# Side-chain changes in a nanobody directed at a DUF1822 family protein

The target is a DUF1822 family protein from Cyanophyceae; the sequence used may represent a single domain. The site spans a helix, several strands and adjoining loops. Effects on binding are inferred from computed models of the complex, and neither structures nor outcomes are measured.

Target sequence: MLVSFSHEQIQLGIKYEPSALVTEHLELCHYQVCGYWDEEDNFYEEITLPSPLSAELAIGAIGVTGKHRWIKLTFDLKADNQDGLNYQEPQKIGELTLTYNENLEFLDENWRLDVSCPLLIAKPQTQD

Starting nanobody (VHH): QVQLVESGGGLVQAGDSLRLSCAASGRTSLILAIGWFRQALGKEREFVAVIRIYGGDTYYTDSVKGRFTISRDNAKNTVYLQMNSLKPEDTAVYYCARVLTSNELFWPRAKFYNYWGQGTQVTVSS

The predicted pose of the binder on its target:
């Protein structure tokens, strides 16, 4: 039996609880981002994200590229820093953009991560 | 959790066609792409084809271009591999898997896939 999110569940997530979309995404990728290029063109085979990780919708955008309508949701990703002296503020560790078409079908993901953040475990490219 | 199950393998003669199916179940709404790999006896698993679930972009290894077609039926949560003009060197266990990275340059590398299916045997006799 197929158990999957329906179109209606994605609509409800976008409208009422956008952070739930990120939580599901993190569970499917096991809190790991694979194949990441940072701003300095360093390659990381795997970046392990801290858990738990909160997501806050920062930007919601709609647009058109050519004839294709899209919806982009950009989330700030934040983790608790429980070992810090100033221990009340979650630390932003990066962003996740989820892209949907006008039928709310999932098109793409884009990560922007602060790889210098000590809460991330970044595994650089190993020699094969 | 995602589960992928391959089917449609069998014994055929060179020149024949087969269609493999990869049925996805579980939390499938955020799957970016599903790829097919194959493993011949004594060899490493090699990339065959991959399809982006929405948008439909496809990529193939050179040895199957023009003969194999990957497609999807999103209403059935199923990805297909249509294999035409089969050759003995296509003999392998065929696996489907979910891609782990949005970086398409790495989609041919098996290490960037998870939720591997059990495999389906394709045997092409001369």

Numbering is sequential along each chain, rather than by an antibody scheme. Each step mutates the template, meaning the best nanobody so far, and is compared with it.

## 1. Arginine 52 to tryptophan

In CDR2, Arg52 hydrogen-bonds to the backbone of target Leu107 and forms a salt bridge with target Asp108. Tryptophan is strongly disfavored by the calculation, and the template stands. The variant has no reliable binding mode, plausibly because a rigid, neutral ring cannot reproduce arginine's polar contacts.

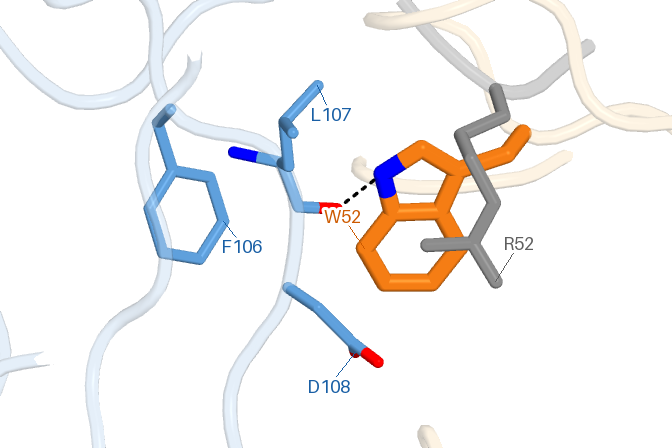
Arginine 52 to tryptophan beside target Phe106, Leu107 and Asp108, with the old side chain gray, the new one orange and target residues blue. In every panel, a dashed line is a polar contact in that particular model; some don't hold up in repeat predictions, and the text doesn't count them.

## 2. Leucine 32 to phenylalanine

Leu32, in CDR1, only grazes target Phe106, Leu107 and Asp108. The mutation is predicted to impair binding and is dropped. The complex is not modelled with confidence; the space may suit a branched side chain better than a ring.

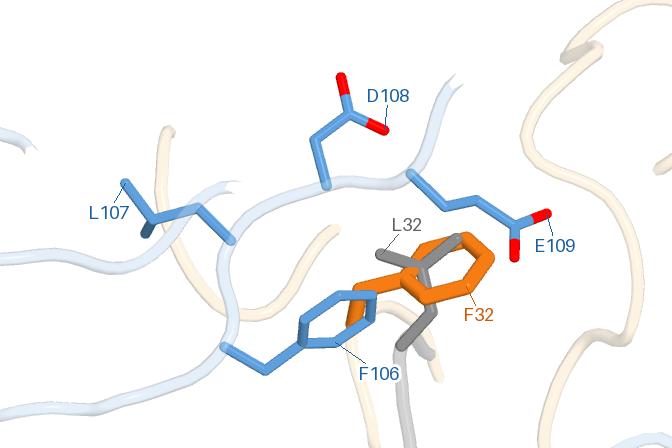
Leucine 32 to phenylalanine near target Phe106, Leu107, Asp108 and Glu109.

## 3. Leucine 100 to glutamine

Leu100 of CDR3 rests against target Cys34. The calculation favors glutamine, and this variant becomes the template. Gln100 keeps the Cys34 contact and adds hydrogen bonds to the backbone of target Cys29 and Gln32. Its amide probably satisfies main-chain groups that leucine could only cover.

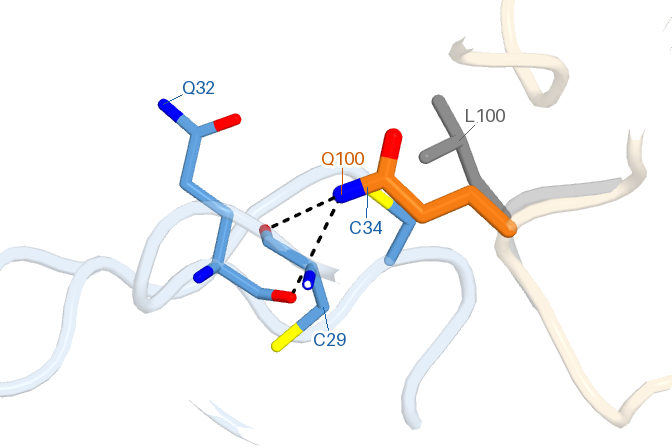
Leucine 100 to glutamine with target Cys29, Gln32 and Cys34.

## 4. Arginine 52 to serine

In the current template, Arg52 bonds to the backbone of target Leu107, without the earlier salt bridge. Serine is predicted to impair binding severely and is discarded. No dependable placement emerges. Although serine can donate a hydrogen bond, it is probably too short to reach the same partner.

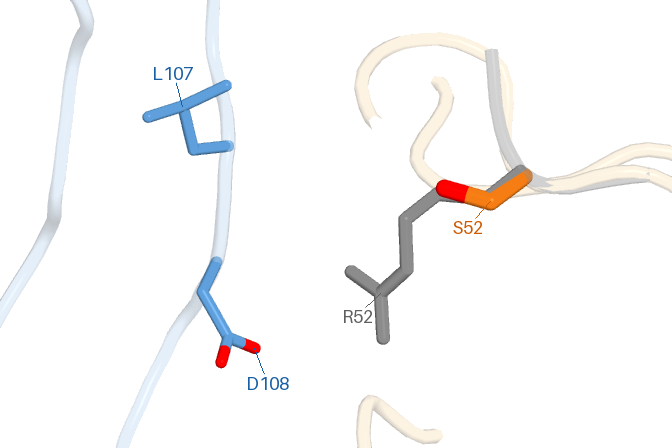
Arginine 52 to serine, overlaid on the template pose, near target Leu107 and Asp108.

## 5. Threonine 101 to leucine

Thr101, in CDR3, hydrogen-bonds to the backbone of target Cys34. The calculation heavily disfavors leucine, so threonine stays. The variant's position on the target is uncertain. Losing the hydroxyl and adding bulk may both disturb the close approach to this strand.

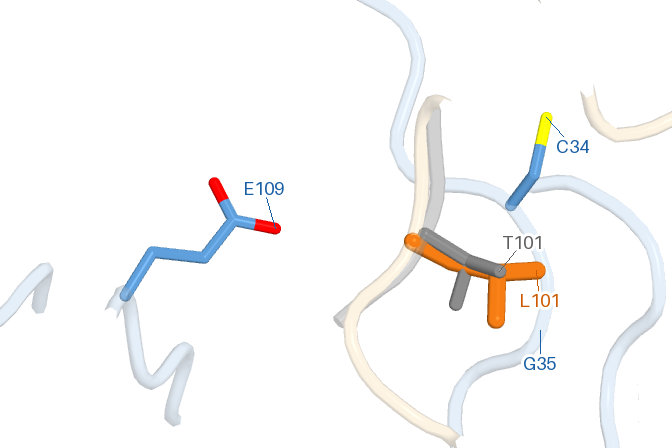
Threonine 101 to leucine near target Cys34, Gly35 and Glu109.

## 6. Arginine 52 to glycine

This step removes the side chain of Arg52, whose partner is the backbone of target Leu107. Predicted binding is greatly impaired, and arginine is kept. Again no trustworthy complex results. With the tryptophan and serine results, this suggests a need for a long hydrogen-bond donor, beyond simply filling or clearing space.

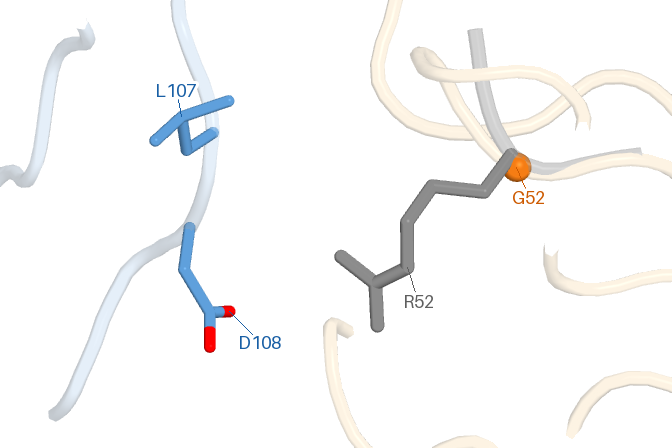
Arginine 52 to glycine, superimposed on the template pose, with target Leu107 and Asp108.

## 7. Leucine 30 to alanine and phenylalanine 112 to leucine

Leu30 of CDR1 contacts target Glu24, His25 and Phe106, while Phe112 of CDR3 lies against target Cys34 and Gly35. The pair is strongly disfavored by the calculation and is not adopted. The model cannot place the nanobody reliably. Both mutations shrink side chains and may leave gaps, but their effects cannot be separated.

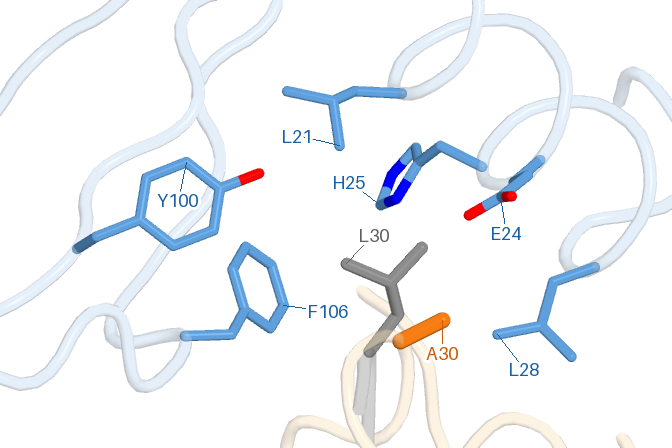
Leucine 30 to alanine, overlaid on the template pose, among target Leu21, Glu24, His25, Leu28, Tyr100 and Phe106.

## 8. Leucine 32 to histidine and serine 102 to glycine

Leu32 now sits against target Phe106. Ser102, in CDR3, contacts target Glu109 and hydrogen-bonds to its backbone. Together the mutations are predicted to impair binding greatly, leaving the template unchanged. The binding mode becomes uncertain. Histidine puts a polar ring at a nonpolar contact, while glycine removes a hydroxyl and may loosen the loop; either could be responsible.

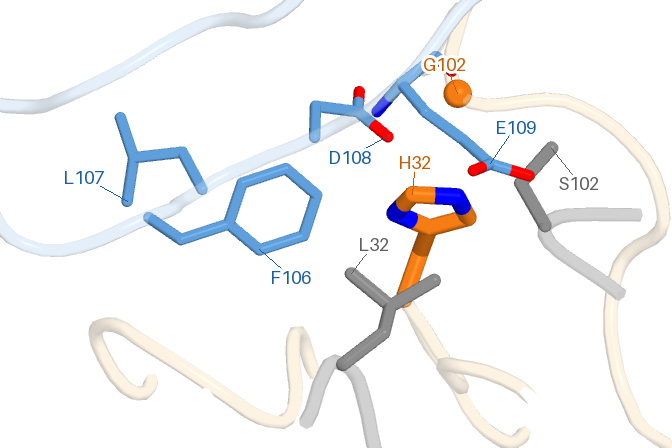
Leucine 32 to histidine and serine 102 to glycine near target Phe106, Leu107, Asp108 and Glu109.

## 9. Phenylalanine 106 to leucine

The nanobody's own Phe106, in CDR3, leans on target Phe43. Leucine is favored by the calculation and enters the template. Leu106 keeps that contact and also meets target Gly35. The smaller side chain may settle closer to the strand, where glycine leaves the surface open.

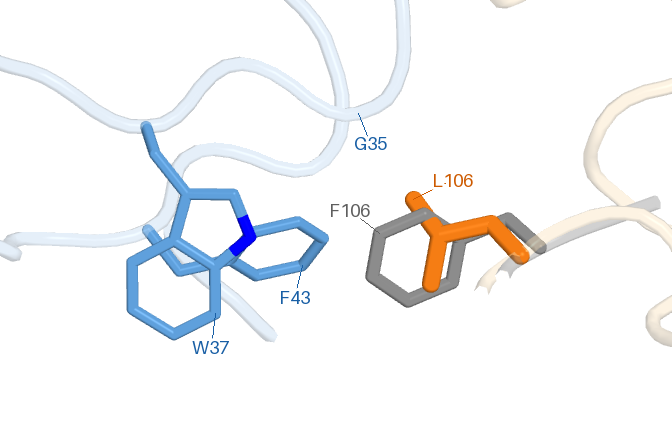
Phenylalanine 106 to leucine beside target Gly35, Trp37 and Phe43.

## 10. Tyrosine 54 to tryptophan and phenylalanine 112 to histidine

Tyr54 of CDR2 touches target Glu105, and Phe112 now covers target Cys34, Gly35, Phe43 and Glu45. The calculation sharply disfavors the combination, which is set aside. No convincing arrangement is found. Tryptophan may crowd its site, or histidine may be too small and polar for the patch beneath Phe112.

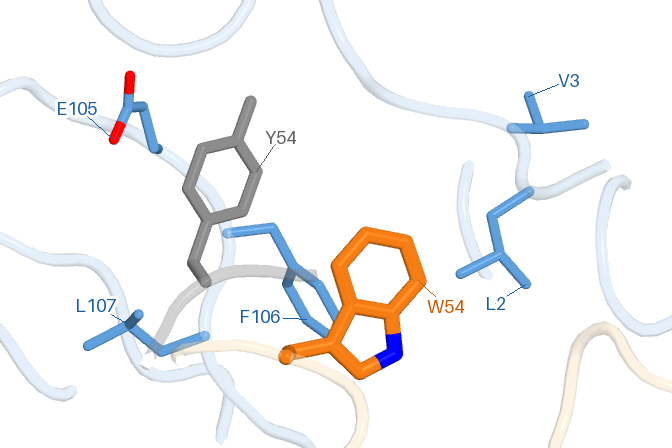
Tyrosine 54 to tryptophan with target Leu2, Val3, Glu105, Phe106 and Leu107.

## 11. Arginine 27 to glutamine

Arg27, in CDR1, forms a salt bridge with target Glu27. Predicted binding is essentially unchanged, and the template retains arginine. Gln27 only brushes target Glu24 and Leu28. The lost charge pair apparently contributes little, as is common for salt bridges exposed to water.

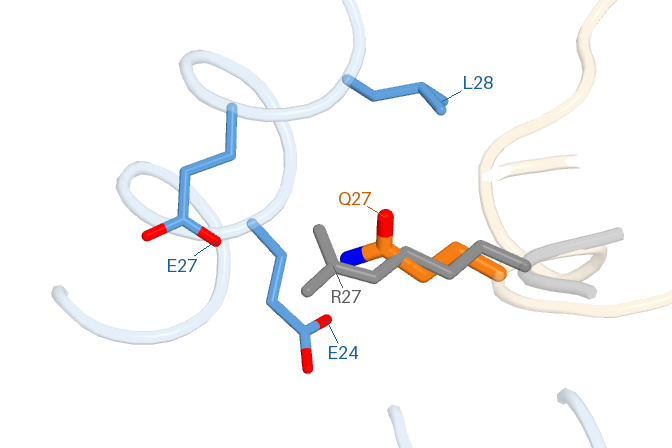
Arginine 27 to glutamine near target Glu24, Glu27 and Leu28.

## 12. Serine 102 to threonine and phenylalanine 112 to tyrosine

Ser102 bonds to the backbone of target Glu109, and Phe112 spans target Cys34, Gly35, Phe43 and Glu45. These mutations are jointly predicted to impair binding and are not kept. Thr102 still touches Glu109 but lacks the hydrogen bond, while Tyr112 retains only Cys34. An added methyl or hydroxyl may be enough to upset a close fit, though neither is tested alone.

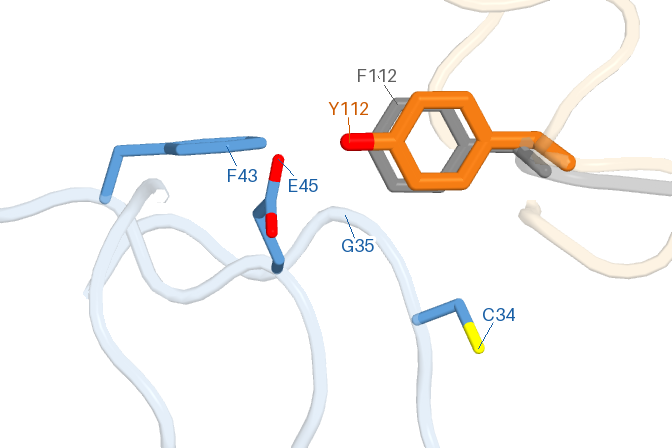
Phenylalanine 112 to tyrosine with target Cys34, Gly35, Phe43 and Glu45.

## 13. Leucine 30 to glutamine and tyrosine 54 to asparagine

Leu30 now lies along target Glu24, His25 and Leu28, and Tyr54 touches target Glu105. The pair is predicted to improve binding and is carried forward. Gln30 hydrogen-bonds to target His25 and Tyr100 and to the backbone of target Leu21. Asn54 bonds to the backbone of target Phe106, and both new residues nestle against that phenylalanine. Elsewhere, nanobody Asn114 gains a bond to the backbone of target Leu28. The amides probably satisfy polar groups around Phe106, but neither mutation can be credited individually.

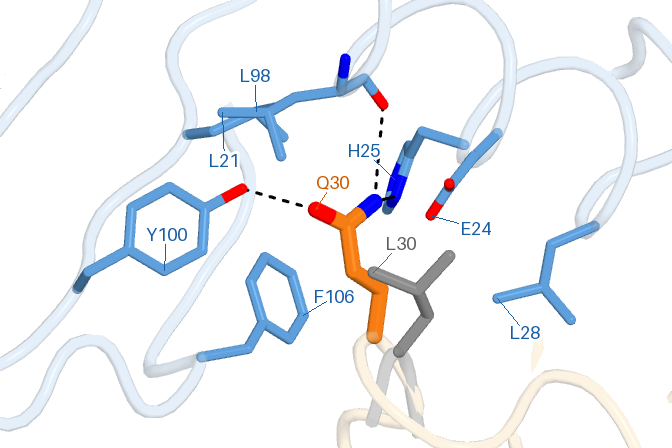
Leucine 30 to glutamine among target Leu21, Glu24, His25, Leu28, Leu98, Tyr100 and Phe106.

## 14. Glutamine 30 to glycine and glutamine 100 to leucine

Gln30 bonds to target Leu21, His25 and Tyr100, and Gln100 to the backbone of target Cys29 and Gln32. The double mutation is heavily disfavored by the calculation, so both glutamines remain. Gly30 makes only glancing contacts, and Leu100 rests on target Cys34 without hydrogen bonds. At target Leu28, nanobody Arg98 gains a backbone bond, but nanobody Asn114 and Tyr115 lose their contacts. Step 3 suggests that Leu100 accounts for part of the loss; the share due to Gly30 is unresolved.

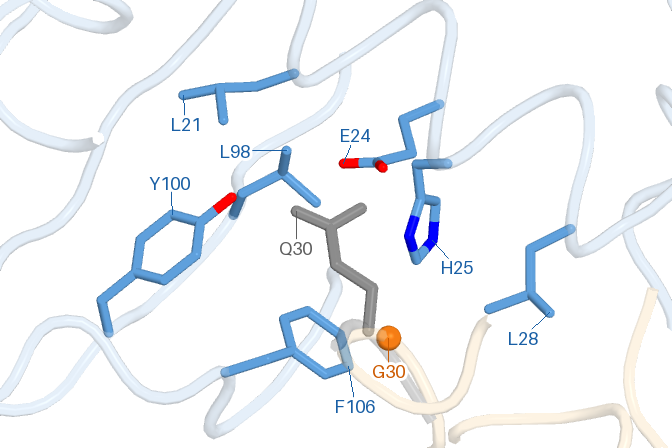
Glutamine 30 to glycine among target Leu21, Glu24, His25, Leu28, Leu98, Tyr100 and Phe106.

## 15. Arginine 52 to lysine and leucine 106 to isoleucine

Arg52 bonds to the backbone of target Leu107, and nanobody Leu106 sits on target Gly35 and Phe43. The calculation disfavors the pair, and the template is retained. Lys52 only skims target Leu107 and Asp108, while Ile106 makes faint contact with Gly35 and Phe43. Preserving charge and hydrophobicity thus seems insufficient when shape changes, although either mutation could dominate.

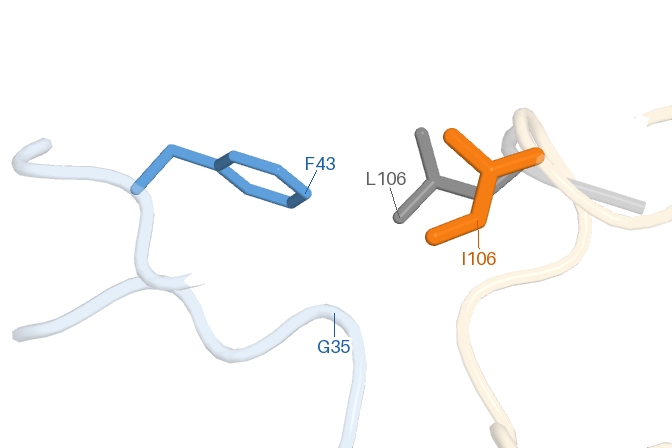
Leucine 106 to isoleucine beside target Gly35 and Phe43.

## 16. Leucine 32 to valine

Leu32 rests against target Phe106. Valine is predicted to impair binding and is not adopted. Val32 keeps that partner, so the contacts do not explain the loss. Since the larger phenylalanine is also disfavored, leucine's particular size and shape may matter.

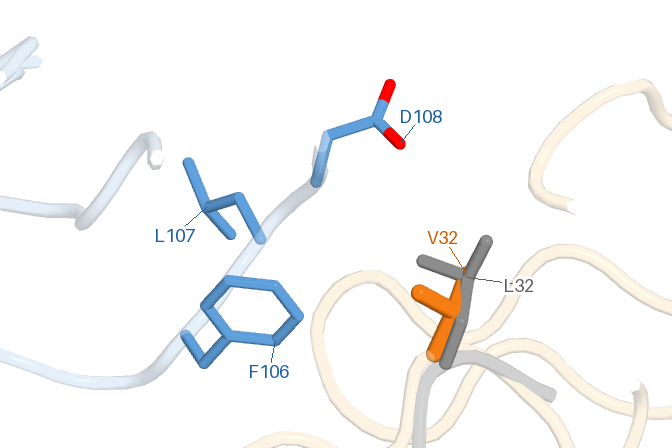
Leucine 32 to valine near target Phe106, Leu107 and Asp108.

## Final design and what the target favors

The best design is the template from step 13, carrying Gln30, Asn54, Gln100 and Leu106. It is strongly favored over the starting nanobody by the calculation, and its interface is modelled with confidence.

Final nanobody: QVQLVESGGGLVQAGDSLRLSCAASGRTSQILAIGWFRQALGKEREFVAVIRINGGDTYYTDSVKGRFTISRDNAKNTVYLQMNSLKPEDTAVYYCARVQTSNELLWPRAKFYNYWGQGTQVTVSS

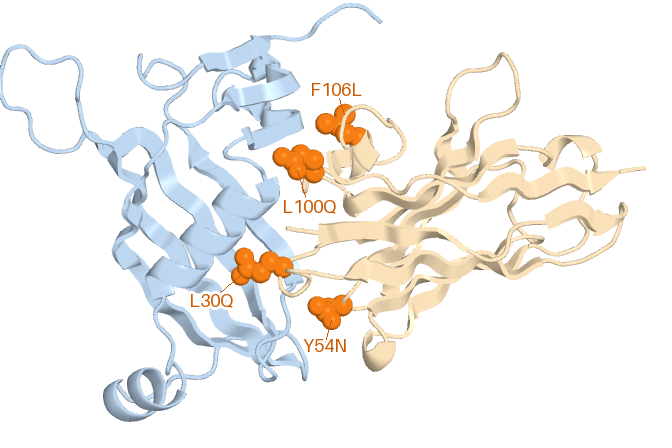
The final complex, with the target pale blue, the nanobody pale orange and side chains that differ from the start as orange spheres.

The predictions favor polar residues that reach the target's backbone. In the nanobody, these are glutamine at 100 for target Cys29 and Gln32, threonine at 101 for Cys34, and arginine at 52 for Leu107. Serine at 102, which bonds to target Glu109, and the amides at 30 and 54, which flank target Phe106, fit this pattern, though their support comes from paired mutations.

Nonpolar contacts appear to depend on shape. Leucine is favored at nanobody position 32, against target Phe106, and at position 106, over target Gly35 and Phe43. Phenylalanine is the safest choice at 112, although it is only ever replaced alongside another residue.

The predictions argue against short or aromatic residues at nanobody position 52, leucine at 100 or 101, and rings or valine at 32. Charge pairing at 27 seems dispensable, while the salt bridges from nanobody Arg109 and Lys111 to target Asp128 and Glu45 remain untested.